# Mutating a minibinder against a Chloroflexota nucleotidyltransferase domain

A tyrosine stood out from the middle of the site, on a target helix with hydrophobic side chains toward one end and an acidic loop beyond the other. The target was a polymerase beta nucleotidyltransferase domain-containing protein from unclassified Chloroflexota, possibly just one domain of it. All structures and effects described here came from computational prediction and assessment of the binding interface, not from measurement.

Target sequence: MTADRDWLRRFCYNLCMELSEEQRQKLRELGEKFDLELVLLYGSRIKGTSHEGSDVDIAVFTKKPIDFRTFLSLYSALSEVLAPLEGELDLVDLRGKDPLFLYQIFANSWLLYGDPTAYNEFRAFAFRNYFDSRDIFRLEKILVHRYQEYLNKTYAR

Starting binder sequence: SRRMTKRFIQNRAYKYLKKVELAKRKIARGDGSPKTLADLAIYSTIFAIWMALLDIFEAIFGNDDDQ

Folding the sequences together gives this model.
């Protein structure tokens, strides 16, 4: 097993949902048509908690903002490509999502379409952004607690 | 507000498109039970109604949220 290109290709194939060559070609065409950066599988199917009828959770990262009608068209195109999958397809566009949501997605996802280098760069960014935000949330929690203590001491019976 | 109303219509349309596409995938897998065929017909109609409402809303109030 080679350590560079063949590893990445086999690693992506072995970790990604099993797609036929026809489905992979259709997914590439869809990615080009809608100008997508990434298509990811996430949620219960990655965690191994899925059952018959479990949702199929797909996240996309668009290169530019898309309008609602384009989002619906993308949804239908993805649904057609993923026809063998059971369960309801849920689609989210990762543009503009908060750091916690991005962290959760990128922590437990499989790359279905996109440049693996770009995927890893976005994943690294999502982790850094979350950890930076975590310290701010910890500080907020402490400040709120101290303020609540101040109110209790000042205005309690 | 107009923006909250537009978003509500969009969310309803999307909800029913998901149900339409689920029924289509079941049929494609050969799972075309009478319930699945009814689901496709009913949810396609409801989806079309919400998309028509969105078209009417945009015709009356404009489509400036997409710029």
């Amino acid at each position: 097993m080679t350590a560079d290109r063949d590893w990445l290709r086999r690693f992506c194939y072995n970790l990604c949902m099993e797609l036929s060559e026809e489905q992979r070609q259709k997914l590439r065409e869809l990615g080009e048509k809608f100008d997508l950066e990434l298509v990811l599988l996430y949620g219960s199917r990655i965690k191994g908690t899925s059952h018959e009828g479990s949702d199929v959770d797909i996240a996309v990262f668009t290169k530019k903002p898309i309008d609602f009608r384009t989002f619906l068209s993308l949804y239908s195109a993805l649904s057609e490509v993923l026809a063998p999958l059971e369960g309801e397809l849920d689609l989210v566009d990762l543009r503009g999502k908060d750091p916690l949501f991005l962290y959760q997605i990128f922590a437990n996802s499989w790359l279905l379409y996109g440049d693996p280098t770009a995927y890893n760069e976005f994943r690294a960014f999502a982790f850094r952004n979350y950890f930076d935000s975590r310290d701010i949330f910890r500080l907020e929690k402490i400040l709120v607690h101290r303020y609540q203590e101040y109110l209790n001491k000042t205005y309690a019976r | 507000s107009r923006r909250m109303t537009k978003r509500f219509i969009q969310n309803r349309a999307y909800k029913y498109l998901k149900k339409v596409e689920l029924a289509k995938r079941k049929i494609a897998r050969g799972d075309g039970s009478p319930k699945t065929l009814a689901d496709l017909a009913i949810y396609s109609t409801i989806f079309a109604i919400w998309m028509a409402l969105l078209d009417i809303f945009e015709a009356i109030f404009g489509n400036d949220d997409d710029q």

The 67-residue binder laid its first helix across that tyrosine, the target's Tyr75, while its second helix met the target's Phe68, Arg69 and Leu72. Below, residues from Asp67 to Leu91 belong to the target, and all lower numbers to the binder. Each design was built on and compared with the reference, the best design so far.

## E21D and L22K

Mutating the first helix with E21D and L22K gave a predicted loss. Glu21 had hydrogen-bonded to the target's Ser76 and Ser79, whereas the shorter Asp21 reached only the first serine. Lys22 exchanged leucine's contact with Gly87 for a hydrogen bond to the Glu86 backbone, and Lys18 lost touch with Glu88. The effects of the two mutations could not be separated here.

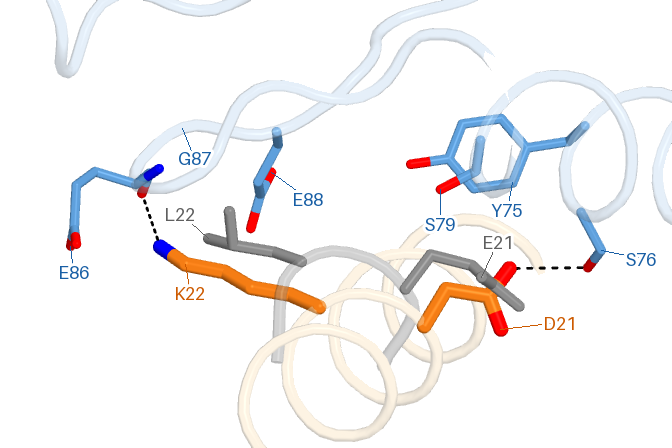
E21D and L22K near the target's Ser76, Ser79 and Glu86, with old side chains gray, new ones orange and target residues blue. Each close-up shows one of several predicted models, with close polar atoms joined by dashes; the description keeps to bonds found in a majority of the models.

## L22V and D55N

L22V with D55N left the prediction about level. Val22 touched the target's Glu88 instead of Gly87. On the second helix, Asn55 replaced a salt bridge to Arg69 with a hydrogen bond. The binder's Glu58 still paired with that arginine, which may have cushioned the removal of a charge.

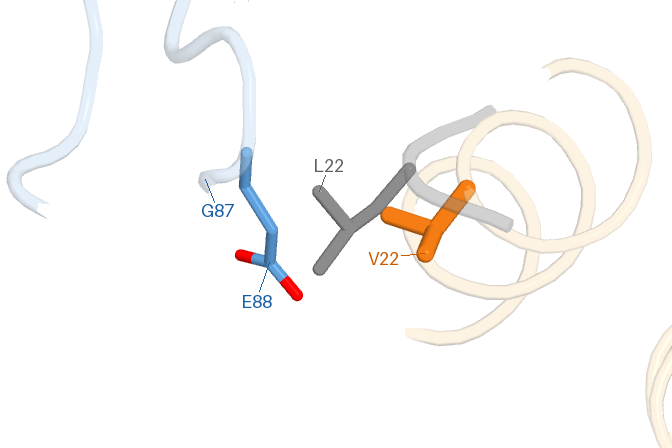
L22V beside the target's Gly87 and Glu88.

## L22K

L22K alone produced no clear predicted change. The lysine formed a salt bridge with the target's Glu88, but Lys18 gave up its own contact with that residue, perhaps offsetting the benefit. The starting binder remained the reference.

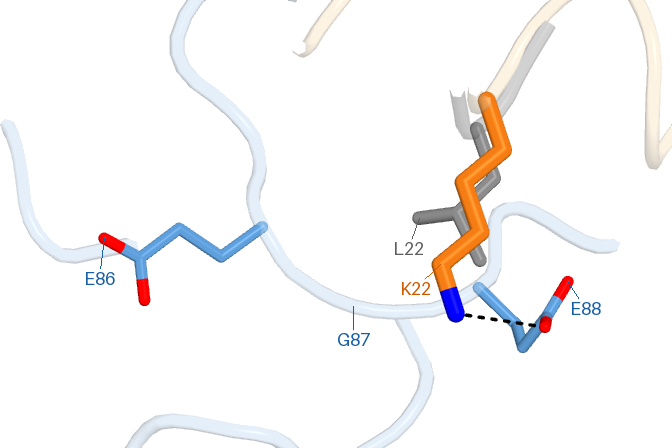
L22K beside the target's Glu86, Gly87 and Glu88.

## R12N and E21D

R12N together with E21D brought a large predicted gain. Position 12, on the first helix, had no steady target contact as either arginine or asparagine. Asp21 stayed against the target's Tyr75, Ser76 and Ser79 but lost the hydrogen bond to Ser79. These contacts did not explain the gain; an indirect effect on the binder's helix or charge was possible. Both mutations were carried into the new reference.

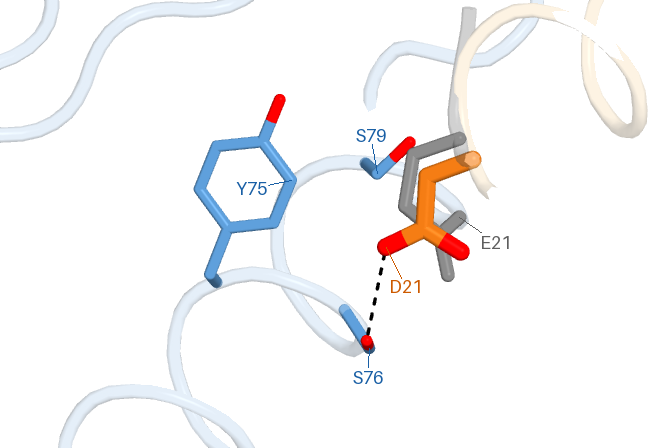
E21D against the target's Tyr75, Ser76 and Ser79.

## K18R and D21E

The prediction held steady with K18R and D21E. Like lysine, Arg18 lay along the target's Tyr75 and formed a salt bridge with Asp90. Glu21 restored the hydrogen bond to Ser79. This suggested that either long, basic residue suited position 18, and that the earlier gain did not require Asp21.

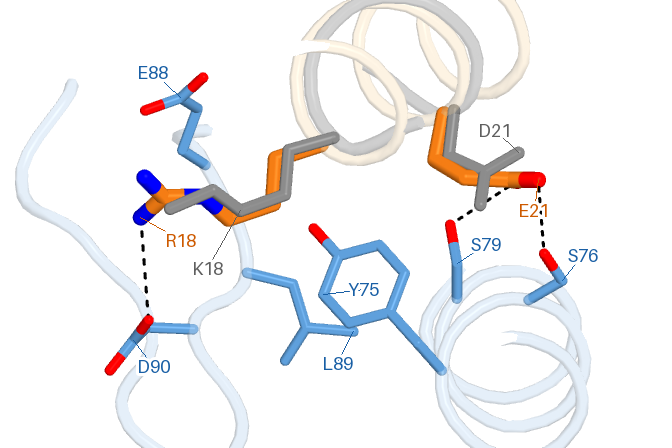
K18R and D21E near the target's Tyr75, Ser76, Ser79 and Asp90.

## R25V and L54Y

Combining R25V and L54Y led to a predicted loss. Arg25, on the first helix, had hydrogen-bonded to the target's Ser79 and the Gly87 backbone; valine could do neither and retained only the Ala83 contact. On the second helix, Tyr54 met Phe68 as leucine had, but Tyr14 lost contact with that ring and the Glu58 salt bridge to Arg69 disappeared. Either mutation could have contributed.

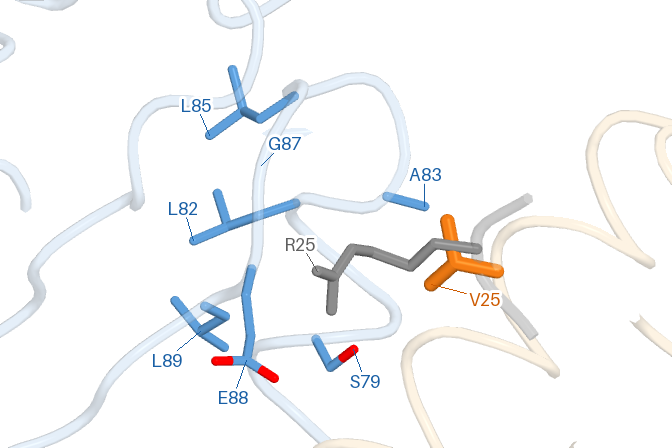
R25V near the target's Ser79, Ala83 and Gly87.

## Q10K

Q10K was neutral in the prediction. Early in the first helix, lysine rested against the target's Phe68 as glutamine had, plausibly through its methylene groups. Lys18 also gained a salt bridge to Glu88, without evident benefit.

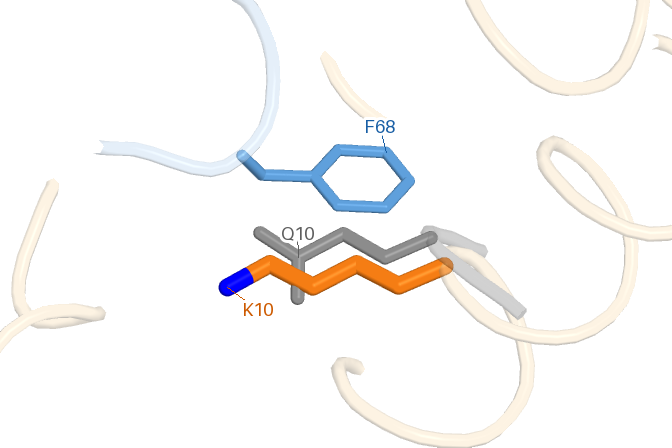
Q10K beside the target's Phe68.

## Q10S

A large predicted loss followed Q10S. Serine still touched the target's Phe68, and Arg25 and Arg29 rearranged their contacts along the loop, so no single missing interaction accounted for the result. Since glutamine and lysine were both tolerated, serine may have been too short to cover the ring, or less favorable to the helix.

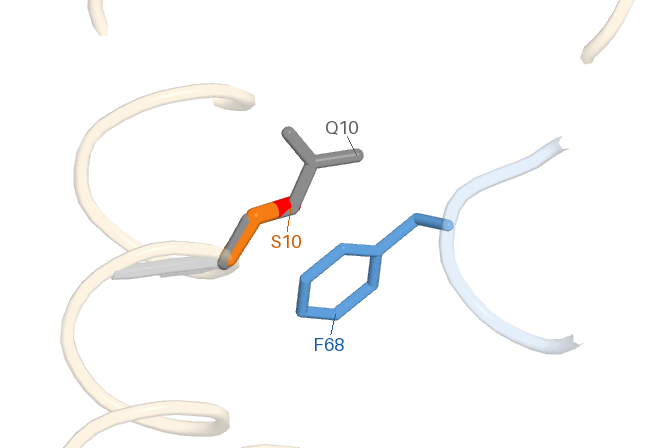
Q10S beside the target's Phe68.

## K18N

K18N caused a large predicted loss. Asn18 stayed against the target's Tyr75 and hydrogen-bonded to it, but the salt bridge to Asp90 was gone. A new hydrogen bond from Tyr14 to Asp90 did not compensate. The reach and positive charge shared by lysine and arginine appeared to matter here.

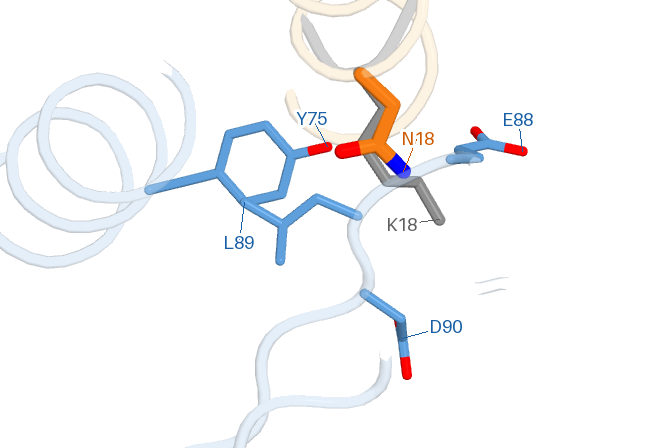
K18N near the target's Tyr75 and Asp90.

## R29L and E58D

R29L paired with E58D scored as a predicted loss. Arg29, at the far end of the first helix, had touched the target's Glu86 and hydrogen-bonded to the Leu85 backbone; leucine merely leaned on Leu85. Asp58 kept glutamate's charge but no longer bridged to Arg69, probably for lack of length. Both positions shed polar interactions, so neither could be singled out.

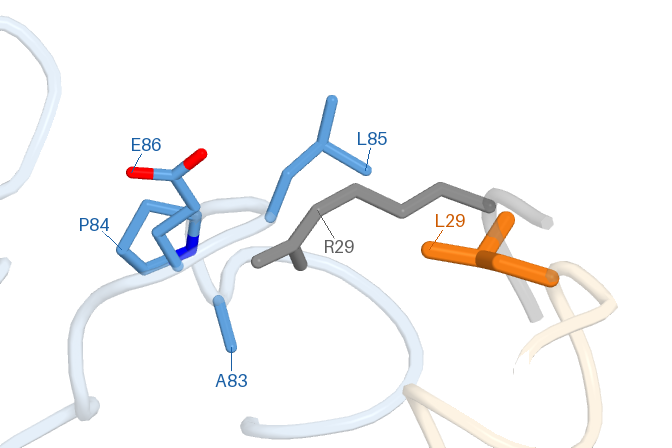
R29L near the target's Pro84, Leu85 and Glu86.

## K18E and D55E

With K18E and D55E came a large predicted loss. The complex could not be modelled with confidence, leaving the new contacts unknown. Previously, Lys18 had paired with the target's Asp90 and Asp55 with Arg69. Charge reversal beside Asp90 was the likelier cause, given the K18N result, although D55E was never tested alone.

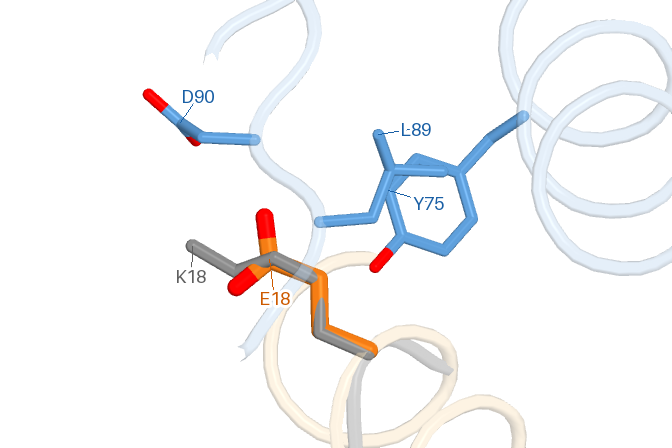
K18E near the target's Tyr75 and Asp90, with the variant overlaid on the reference's pose.

## R25Y

R25Y resulted in a large predicted loss. Tyrosine lay against the target's Ala83 and Pro84 and hydrogen-bonded to the Pro84 backbone, but arginine's bonds to Ser79 and Gly87 vanished. Valine had lacked the same bonds, suggesting that this position needed a flexible side chain with several donors to link the target's helix and loop.

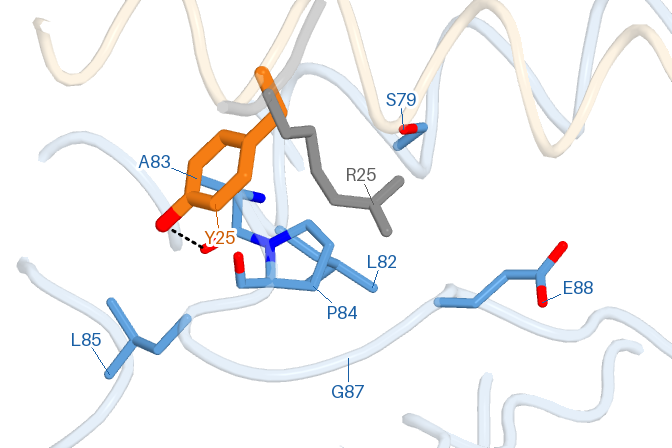
R25Y among the target's Ser79, Ala83, Pro84 and Gly87.

## Y14H

For Y14H, the outcome was a large predicted loss. From the first helix, Tyr14 had nestled among the target's Phe68, Phe71, Leu72 and Tyr75 while hydrogen-bonding to the Leu91 backbone. Histidine lost both the Tyr75 contact and that bond. Its smaller, more polar ring probably filled this hydrophobic patch poorly and fell short of the strand.

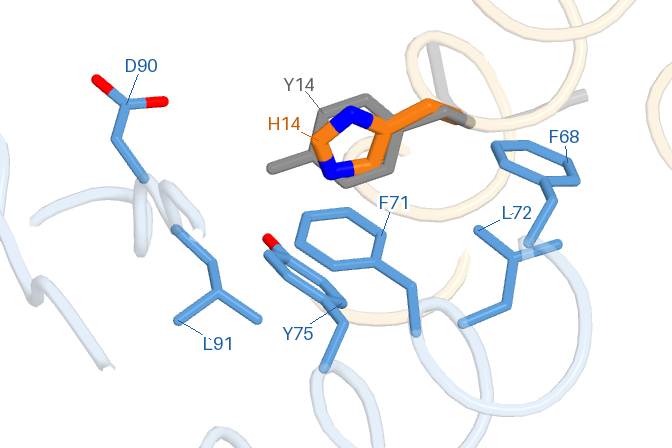
Y14H among the target's Phe68, Phe71, Leu72, Tyr75 and Leu91.

## L22K with Asn12 and Asp21 in place

L22K on this reference yielded a predicted gain. Leu22 had only grazed the target's Gly87 and Glu88, whereas lysine lay against Glu88 and formed a salt bridge. Unlike in the starting binder, Lys18 had no Glu88 contact to surrender, which may explain the different outcome. Lys22 was carried forward in the new reference.

This sequence differed from the earlier E21D and L22K design only by R12N, yet fared much better. Position 12 therefore mattered in this background, despite making no steady contact.

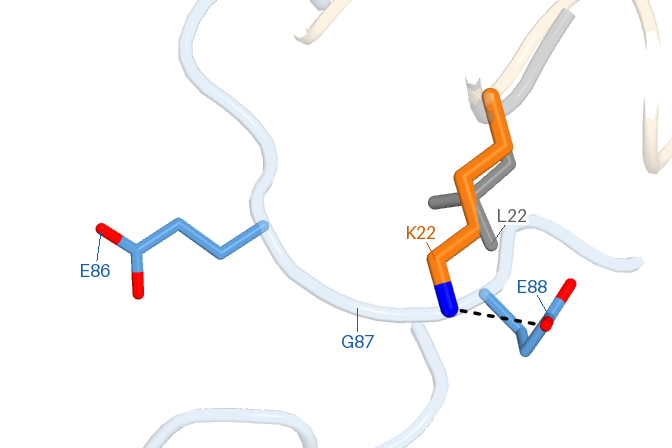
L22K beside the target's Glu86, Gly87 and Glu88.

## Q10K and F57H

Adding Q10K and F57H produced a large predicted loss. Lys10 maintained contact with the target's Phe68, and position 57, on the second helix, made no steady contact before or after. Farther away, Lys22 lost its salt bridge and Arg25 its bond to Gly87. Because Q10K had been neutral on an earlier reference, F57H was the likelier cause, perhaps by disturbing the binder's own packing.

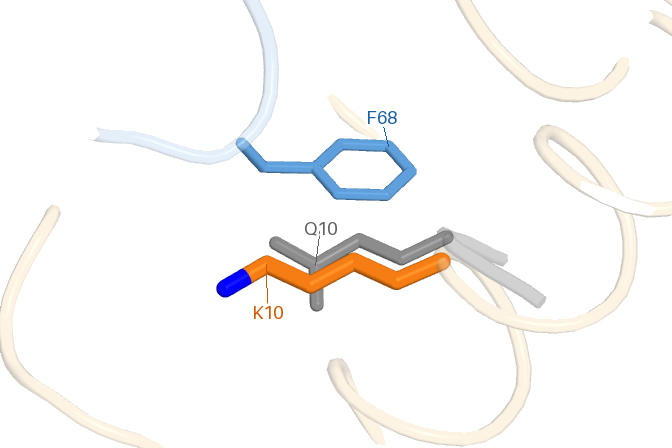
Q10K beside the target's Phe68.

## Y14L and L54D

Y14L and L54D together registered a predicted loss. Leu14 kept the target's Phe71 and Leu72 but lost Phe68, Tyr75 and the bond to Leu91. Asp54, a charged replacement for leucine, only brushed Phe68. The salt bridges from Lys22 and Glu58 also disappeared. Poorer coverage of the hydrophobic patch was a plausible cause, though each mutation's share was unresolved.

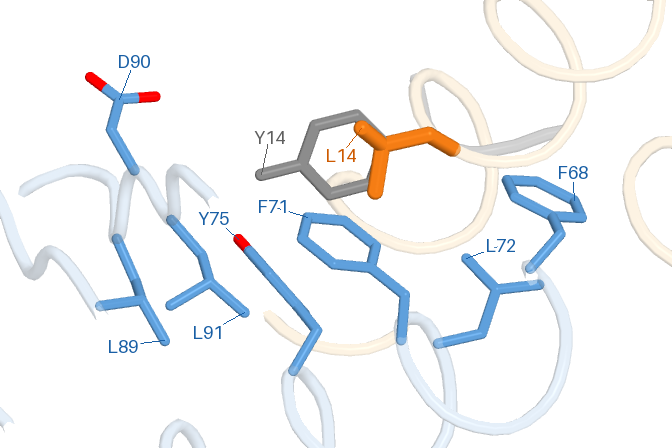
Y14L among the target's Phe68, Phe71, Leu72, Tyr75 and Leu91.

## The resulting binder

The best design carried R12N, E21D and L22K. It showed a large predicted gain over the start, with a confidently modelled interface.

Final binder sequence: SRRMTKRFIQNNAYKYLKKVDKAKRKIARGDGSPKTLADLAIYSTIFAIWMALLDIFEAIFGNDDDQ

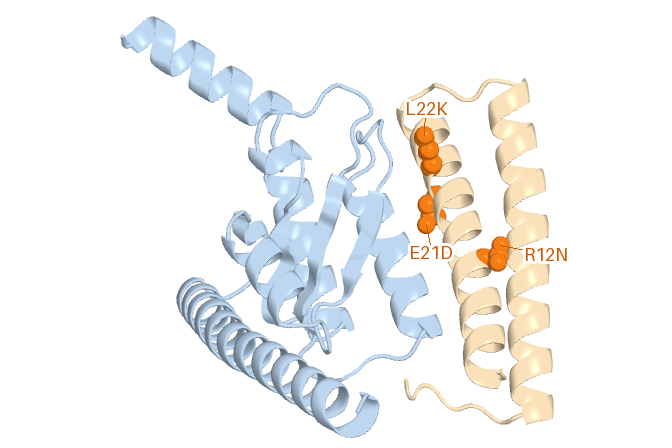
The whole final complex, with the target pale blue, the binder pale orange and the side chains that differ from the start as orange spheres.

## What the predictions favored

At the hydrophobic patch, the predictions favored tyrosine at binder position 14, touching the target's Tyr75 and reaching the Leu91 backbone, and a long side chain such as glutamine or lysine at 10 against Phe68. Ala13, Leu17, Phe47, Met51 and Leu54 completed this surface, though none was mutated alone.

Along the target's loop and strand, they favored lysine or arginine at 18 for Asp90, arginine at 25 for Ser79 and the loop backbone, and, depending on the background, lysine at 22 for Glu88. Either acidic residue appeared workable at 21, facing the serines. Paired mutations gave weaker support for keeping Arg29 at the loop and Glu58 opposite Arg69, while position 55 seemed to tolerate asparagine.

Away from the contacts, the predictions preferred asparagine to arginine at 12 and, tentatively, phenylalanine to histidine at 57. The changes to avoid were serine at 10, smaller side chains at 14, a short neutral or acidic residue at 18, and replacements at 25 that gave up arginine's hydrogen bonds.